Shaping a nanobody for an archaeal TATA-box-binding protein

The target is an archaeal TATA-box-binding protein, or possibly one domain of it, which recognizes promoter DNA at the start of transcription.

Target sequence: MKRINFRIENIVASANLGMELDLYTLGKKLANVEYEPEQFPGAILKLRNPRASLLLFKNGKIICTGCRTEKEVRKAINQAVAILRKAQKK

Starting nanobody: QVQLQESGGGLVQAGGSLRLSCAASGNISGIGFMGWYRQAPGKEREFVAGILLRDIDYADSVKGRFTISRDNAKNTVYLQMNSLKPEDTAVYYCAALNLVTLKNYWGQGTQVTVSS

Predicted starting complex, target first:
């Protein structure tokens, strides 16, 4: 019997940022953030490198999807944190 | 390719209770959010309650009165609505989000009418 080969096609990961997010302001300030609360209670931040989408919630929970490795997940989350902290300085 | 079927709406007097159900079928393997929205006449659709993976959230206007729960074996979410008020009158919609494709899915809605 041959071994079953597999490949990870997508990783969905969750994290808590430990800070509240102003989703309306983020959607207005950032071109790569969409916030449509009538459709979904979170905002969506899209990244290009790595190519990932992050669901953002007002209580600071985020969901990262679209990555294929743990290294990419870490990179995507770190980029998102930097972007969000910068946008929320005021 | 995802179908959401709501049930359990109806007419109830203020102070009463109703339980809504939403059964999901089809290609549901990537669904990671399920929840409820409502739309009253002349108003925009608003979030009521939702389950994202394992986390539950509620709109402020329903906290303490409504409880959302899920039966994973049946792919069904429930909304237990207690202490109903006339302002809870609306069409209630089940919503789902696939966390891989980011596609939203909606049910057809079920009417809840709370009489004073």
């Amino acid at each position: 019997m041959k071994r079953i080969n597999f490949r990870i096609e997508n990783i969905v990961a969750s994290a808590n940022l430990g800070m509240e997010l102003d989703l309306y302001t983020l959607g207005k300030k950032l071109a790569n953030v969409e916030y449509e609360p009538e459709q979904f209670p979170g905002a969506i931040l899209k990244l290009r490198n790595p190519r990932a989408s992050l669901l953002l919630f007002k209580n600071g929970k985020i969901i990262c999807t679209g990555c294929r490795t743990e290294k990419e997940v870490r990179k995507a989350i770190n980029q998102a944190v930097a972007i969000l902290r910068k946008a929320q300085k005021k | 390719q995802v179908q959401l079927q709501e049930s359990g709406g109806g007419l109830v007097q203020a102070g009463g209770s109703l339980r809504l159900s939403c059964a999901a079928s089809g290609n549901i393997s990537g669904i990671g959010f399920m929840g409820w929205y409502r739309q009253a006449p002349g108003k925009e659709r608003e979030f009521v309650a939702g389950i994202l993976l394992r986390d539950i959230d509620y709109a402020d206007s329903v906290k303490g009165r409504f409880t959302i729960s899920r039966d994973n074996a049946k792919n069904t979410v429930y909304l237990q609505m207690n202490s109903l008020k006339p302002e809870d009158t609306a069409v209630y919609y089940c919503a789902a989000l696939n966390l891989v494709t980011l596609k939203n899915y909606w049910g057809q809605g079920t009417q809840v009418t709370v009489s004073s």

The site combines a largely hydrophobic strand surface, including V12, I44, S53, L55, F57, K61, I63 and T65, with loop residues N10 and P37 through P41. Numbering is sequential along each chain and follows no antibody scheme. All structures and outcomes here are computed, and none has been tested experimentally.

At the outset, the binder's F33 and L97 rest on target F40, while its framework residues Y37, R45, F47 and W106 hold the same loop. Its CDR2 and CDR3 loops reach the strands. Each mutant makes one or more swaps in the incumbent, the best binder so far, and is compared with it.

How is binding affected by L97A+L99R+L102F, all in CDR3? Prediction: very negatively. The model finds no reliable pose. Originally, binder L97 leans on target F40, L99 meets target V12, and L102 grazes the strands. Shrinking one leucine and putting a charge in place of another may undo hydrophobic packing, but no single swap can be blamed.

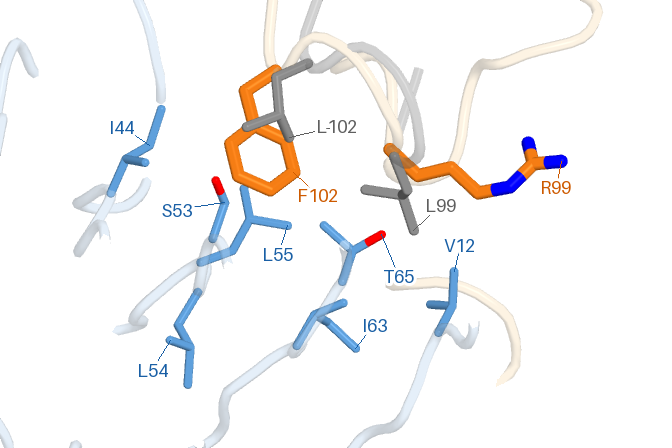
L102F and L99R near target V12, I44, L55 and T65, with old side chains gray, new ones orange and target residues blue. Each close-up shows one of several predicted models, with close polar atoms joined by dashes; a bond that most other predictions lack is treated as absent in the text.

Does F33V+L97F+L102F strengthen or weaken the complex? Prediction: weakens it greatly. The new CDR3 rings find partners, F97 on target F40 and L55, and F102 on target I44, S53 and L55. In CDR1, however, V33 only brushes target F40, where phenylalanine covered both F40 and P41. Binder Y37 also loses its hydrogen bond to the F40 backbone. Extra strand contact apparently cannot make up for a looser hold on the loop.

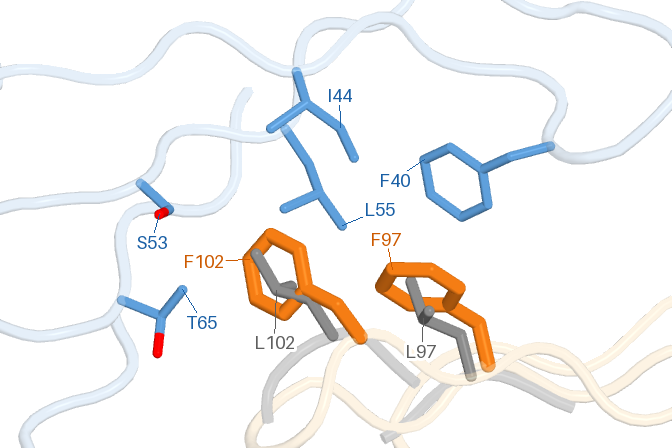
L102F and L97F beside target F40, I44, S53 and L55.

Gain, loss or no change from F33M+L53P+N104Y? Prediction: loss. The pose shifts, and binder M33 lies on target F57 and I63, leaving F40 and P41 to the new Y104 in CDR3. In CDR2, P53 gives up a faint touch on target I63. Binder Y37 again loses its bond to F40, so a ring supplied from elsewhere does not seem to restore the original grip.

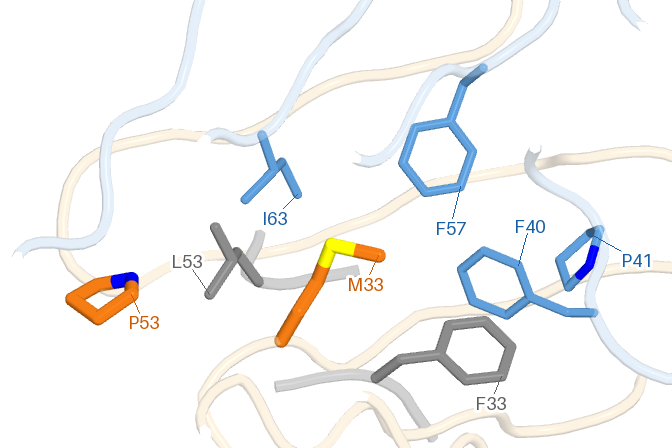
F33M and L53P with target F40, P41, F57 and I63.

How does L97I alone affect binding? Prediction: negatively. Isoleucine keeps the contact with target F40 and adds P41, but binder Y37 loses both its packing on target E38 and its bond to the F40 backbone. Isoleucine branches closer to the main chain than leucine, which may nudge the loop out of register.

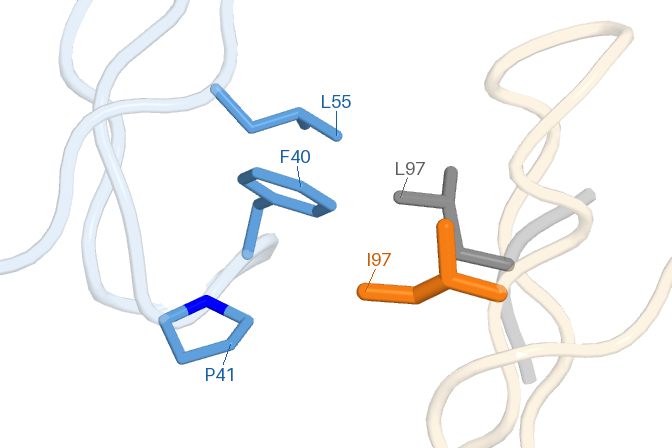
L97I next to target F40, P41 and L55.

Does L99Y+L102Y+N104K, all in CDR3, strengthen or weaken the complex? Prediction: weakens it. Binder Y99 retains leucine's contact with target V12 and its backbone hydrogen bond to T65. Y102 settles on target I44, S53 and L55, with hydrogen bonds to T65 and the S53 backbone. K104 lies against target Q39 and F40, where asparagine only skimmed Q39. These richer contacts leave the decline unexplained.

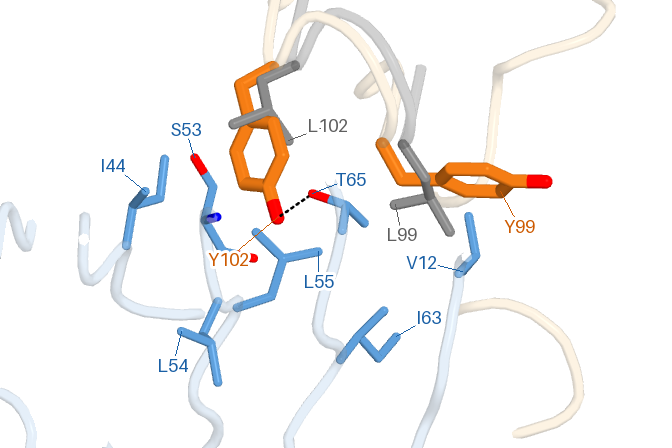
L102Y and L99Y among target V12, I44, S53, L55 and T65.

Gain, loss or no change from D55P+L97R+L102F? Prediction: loss. In CDR2, binder D55 forms a salt bridge with target K61, which uncharged proline cannot replace. R97 still meets target F40, and F102 rests on target I44 and S53, but binder L99 loses V12 and its backbone bond to T65. Either lost anchor could account for the result.

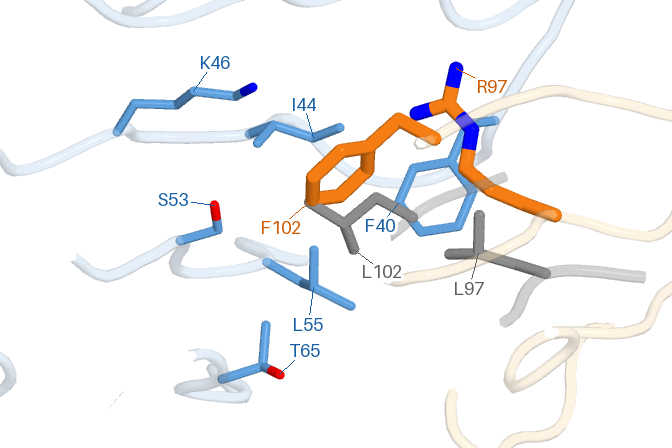
L102F and L97R near target F40, I44, S53 and L55.

How is binding affected by F33L+D55W+V100E? Prediction: very negatively. Binder W55 spreads across target S14, F57, K61 and I63 in a shifted pose, and the salt bridge to K61 passes to binder D57. L33 keeps target F40 but misses P41, while Y37 loses its bond to F40. In CDR3, E100 only grazes target N10, as valine did. The broad new CDR2 contact may come at the expense of the hold on the target's loop.

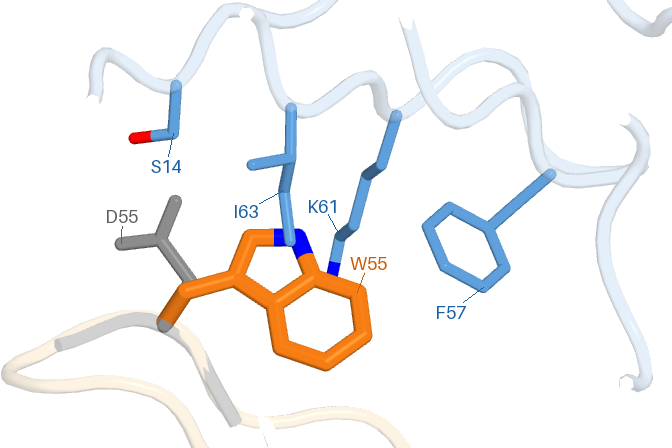
D55W by target S14, F57, K61 and I63, with the old binder laid onto the new pose.

Does L102A alone strengthen or weaken the complex? Prediction: weakens it greatly. No dependable pose remains, although binder L102 makes only light contact with target I44, S53, L55 and T65. Leucine may cover this patch or support the shape of CDR3 in a way alanine cannot. A lightly touching residue can still matter.

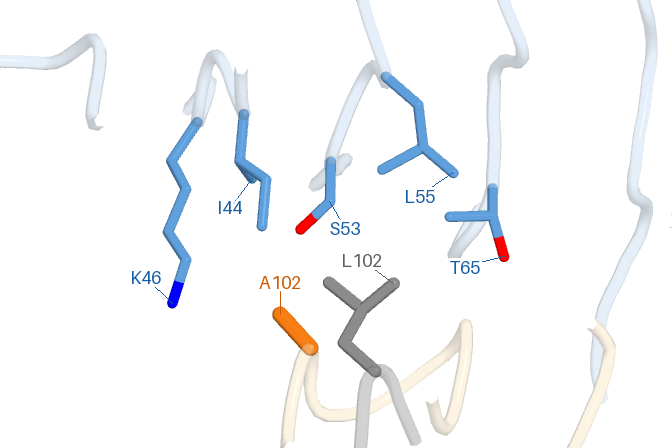
L102A facing target I44, S53, L55 and T65.

Gain, loss or no change from F33N+L97F+L102R? Prediction: a large loss. Binder F97 reaches target F40 and L55, and R102 hydrogen-bonds to target S53. But small, polar N33 hardly meets target F40, and binder L99 loses its backbone bond to T65. Polar side chains are plausibly poor replacements on these greasy patches.

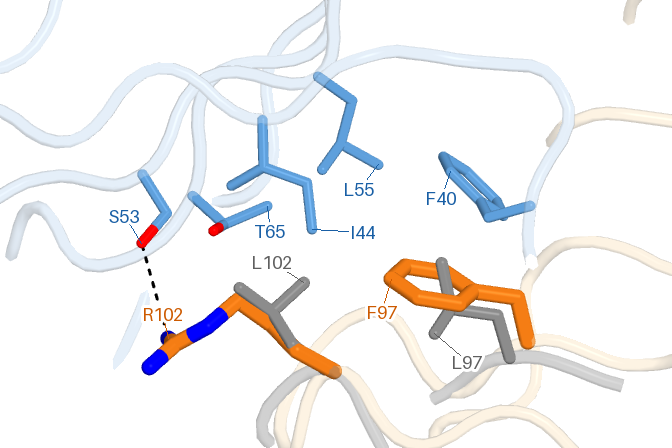
L102R and L97F with target F40, I44, S53 and L55.

How does D55S+L97V+L99Y affect binding? Prediction: very negatively. The model cannot place this binder with confidence. Serine removes the charge paired with target K61, valine shortens the side chain on target F40, and tyrosine adds bulk at target V12. Their separate costs are unknown.

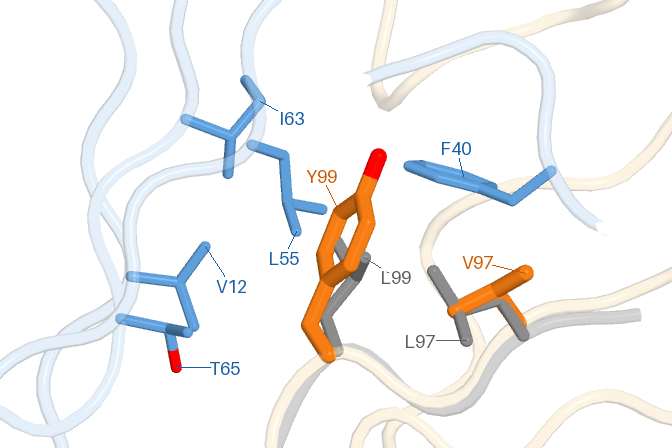
L99Y and L97V near target V12, F40, L55 and T65.

Does I28T+F33W+V100F strengthen or weaken the complex? Prediction: strengthens it. Binder W33 keeps target F40 and P41 under a larger ring. F100 packs against target N10 and V12, where valine barely reached N10 and T65. Position 28 in CDR1 has no lasting target contact before or after. Binder Y37 and N104 add hydrogen bonds to the target loop's backbone, and L102 settles on target I44. The larger aromatics are the likely contributors, though neither is tested alone. All three swaps enter the incumbent.

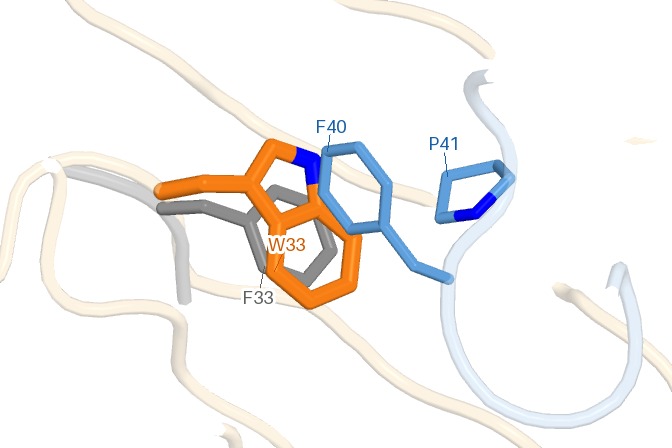
F33W against target F40 and P41.

Gain, loss or no change from L52T+L99W+F100L? Prediction: loss. In CDR2, T52 abandons the packing leucine made on target F57 and I63. L100 keeps target N10 but lets go of V12. W99 extends from target V12 to L55 and I63, yet this apparently does not offset the hydrophobic contact surrendered by the two smaller side chains.

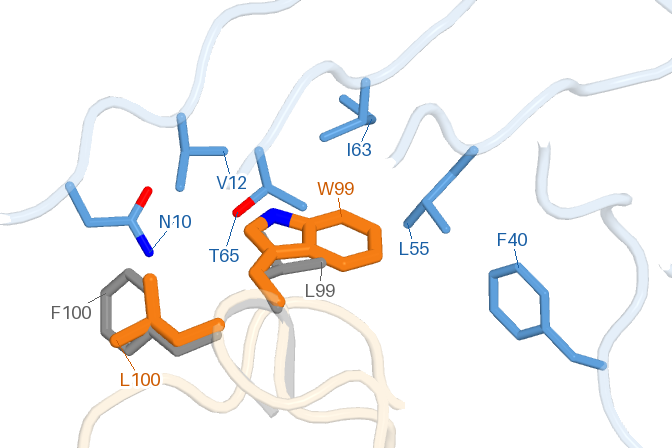
L99W and F100L by target N10, V12, L55 and I63.

How is binding affected by L97K alone? Prediction: positively. Lysine keeps target F40 and also reaches target L55. Binder F100 gains a backbone hydrogen bond to target N10, and L102 moves from target I44 to L55 and T65, while N104 loses its bond to Q39. No salt bridge appears, so the benefit may come from a slender, flexible chain that packs while letting CDR3 settle. K97 joins the incumbent.

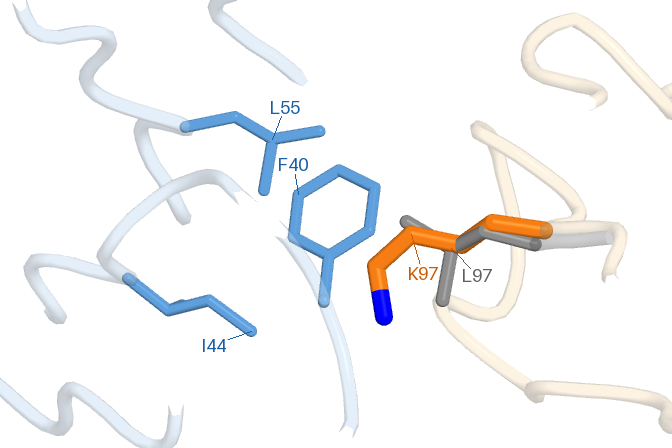
L97K beside target F40, I44 and L55.

Does K103R strengthen or weaken the complex? Prediction: does neither. This CDR3 position makes no sustained target contact with either side chain, and the positive charge is preserved, which fits the nearly unchanged result. The incumbent keeps K103.

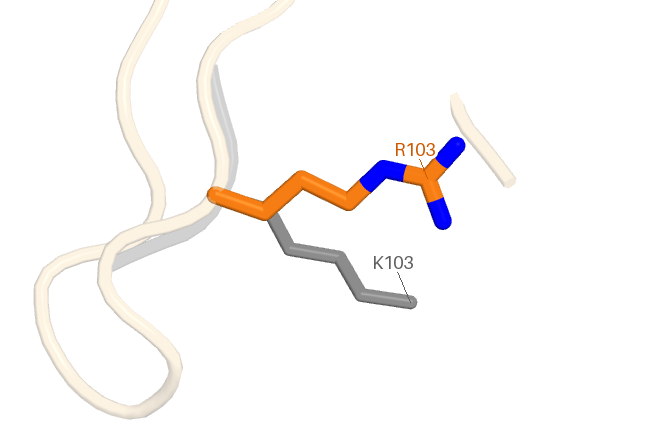
K103R, with no target residue close enough to draw.

Gain, loss or no change from L102H? Prediction: loss. Histidine trades leucine's packing on target L55 and T65 for contact with I44 and a hydrogen bond to S53. Nearby, binder L99 loses target V12 and F100 loses its backbone bond to N10. The polar ring seems to pull CDR3 away from a better fit.

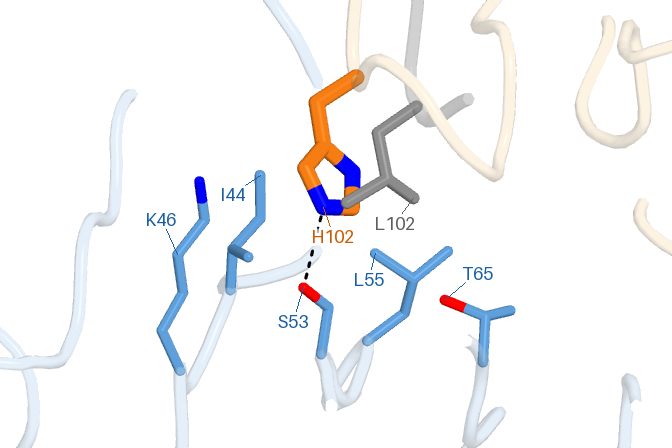
L102H among target I44, S53, L55 and T65.

How does L52I+R54G+I56P, all in CDR2, affect binding? Prediction: positively. Binder I52 covers target F57, K61 and I63 just as leucine did, and positions 54 and 56 stay off the target. Binder F100 even loses its bond to target N10, so contacts do not explain the gain. Glycine permits tight turns and proline restricts the backbone, which might favor the bound shape of CDR2. All three swaps are carried forward.

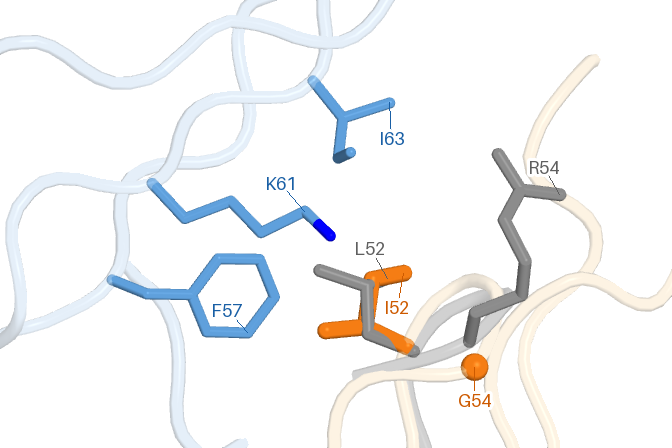
L52I and R54G near target F57, K61 and I63.

Does L53Y+L99F+L102G strengthen or weaken the complex? Prediction: weakens it greatly. Binder Y53 exchanges faint contacts around target K61 for another at V12. F99 spreads over target V12, L55 and I63 but lacks the backbone bond to T65, and G102 no longer meets T65 either. The glycine result echoes L102A, although the other swaps may contribute.

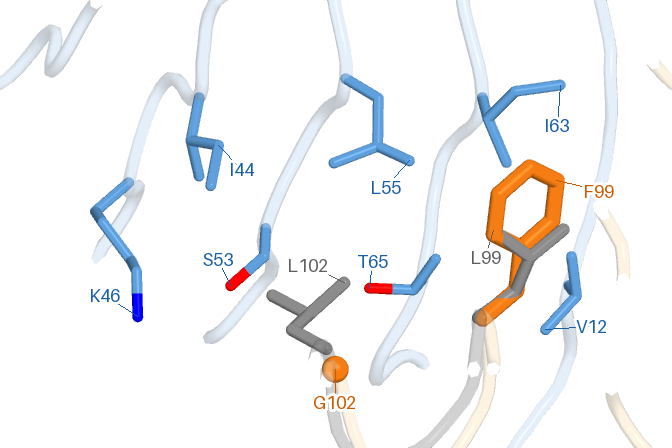
L99F and L102G by target V12, L55, I63 and T65.

The best design overall is therefore I28T+F33W+L52I+R54G+I56P+L97K+V100F. It is predicted to bind far better than the starting nanobody, with a confidently modelled interface.

Final sequence: QVQLQESGGGLVQAGGSLRLSCAASGNTSGIGWMGWYRQAPGKEREFVAGIILGDPDYADSVKGRFTISRDNAKNTVYLQMNSLKPEDTAVYYCAAKNLFTLKNYWGQGTQVTVSS

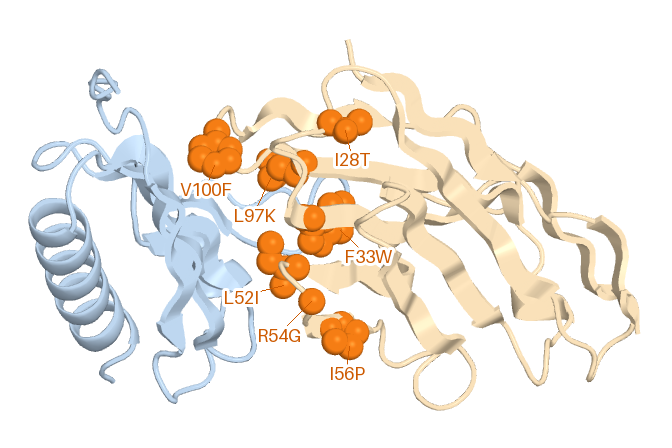
The final complex, with the target pale blue, the binder pale orange and side chains that differ from the start as orange spheres.

At the target's loop, the predictions favor a large aromatic at binder position 33, covering F40 and P41, and lysine at 97 alongside F40. Binder Y37, R45, F47 and W106 complete that grip, with Y37 and R45 bonding to the target backbone.

On the strands, they favor a branched hydrophobic residue at binder 52 against target F57, K61 and I63, and aspartate at binder 55 to pair with K61. CDR3 fares best with leucine at 99, packing on target V12 and bonding through its backbone to T65, phenylalanine at 100 on N10 and V12, and leucine at 102 on T65.

The predictions argue most directly against alanine or histidine at binder 102 and isoleucine at 97. Nonaromatic residues at 33, bulkier ones at 99 and replacements for D55 also fare poorly, though always alongside other swaps. Above all, they discourage adding contacts at the cost of the hold on target F40 or the backbone bond to T65.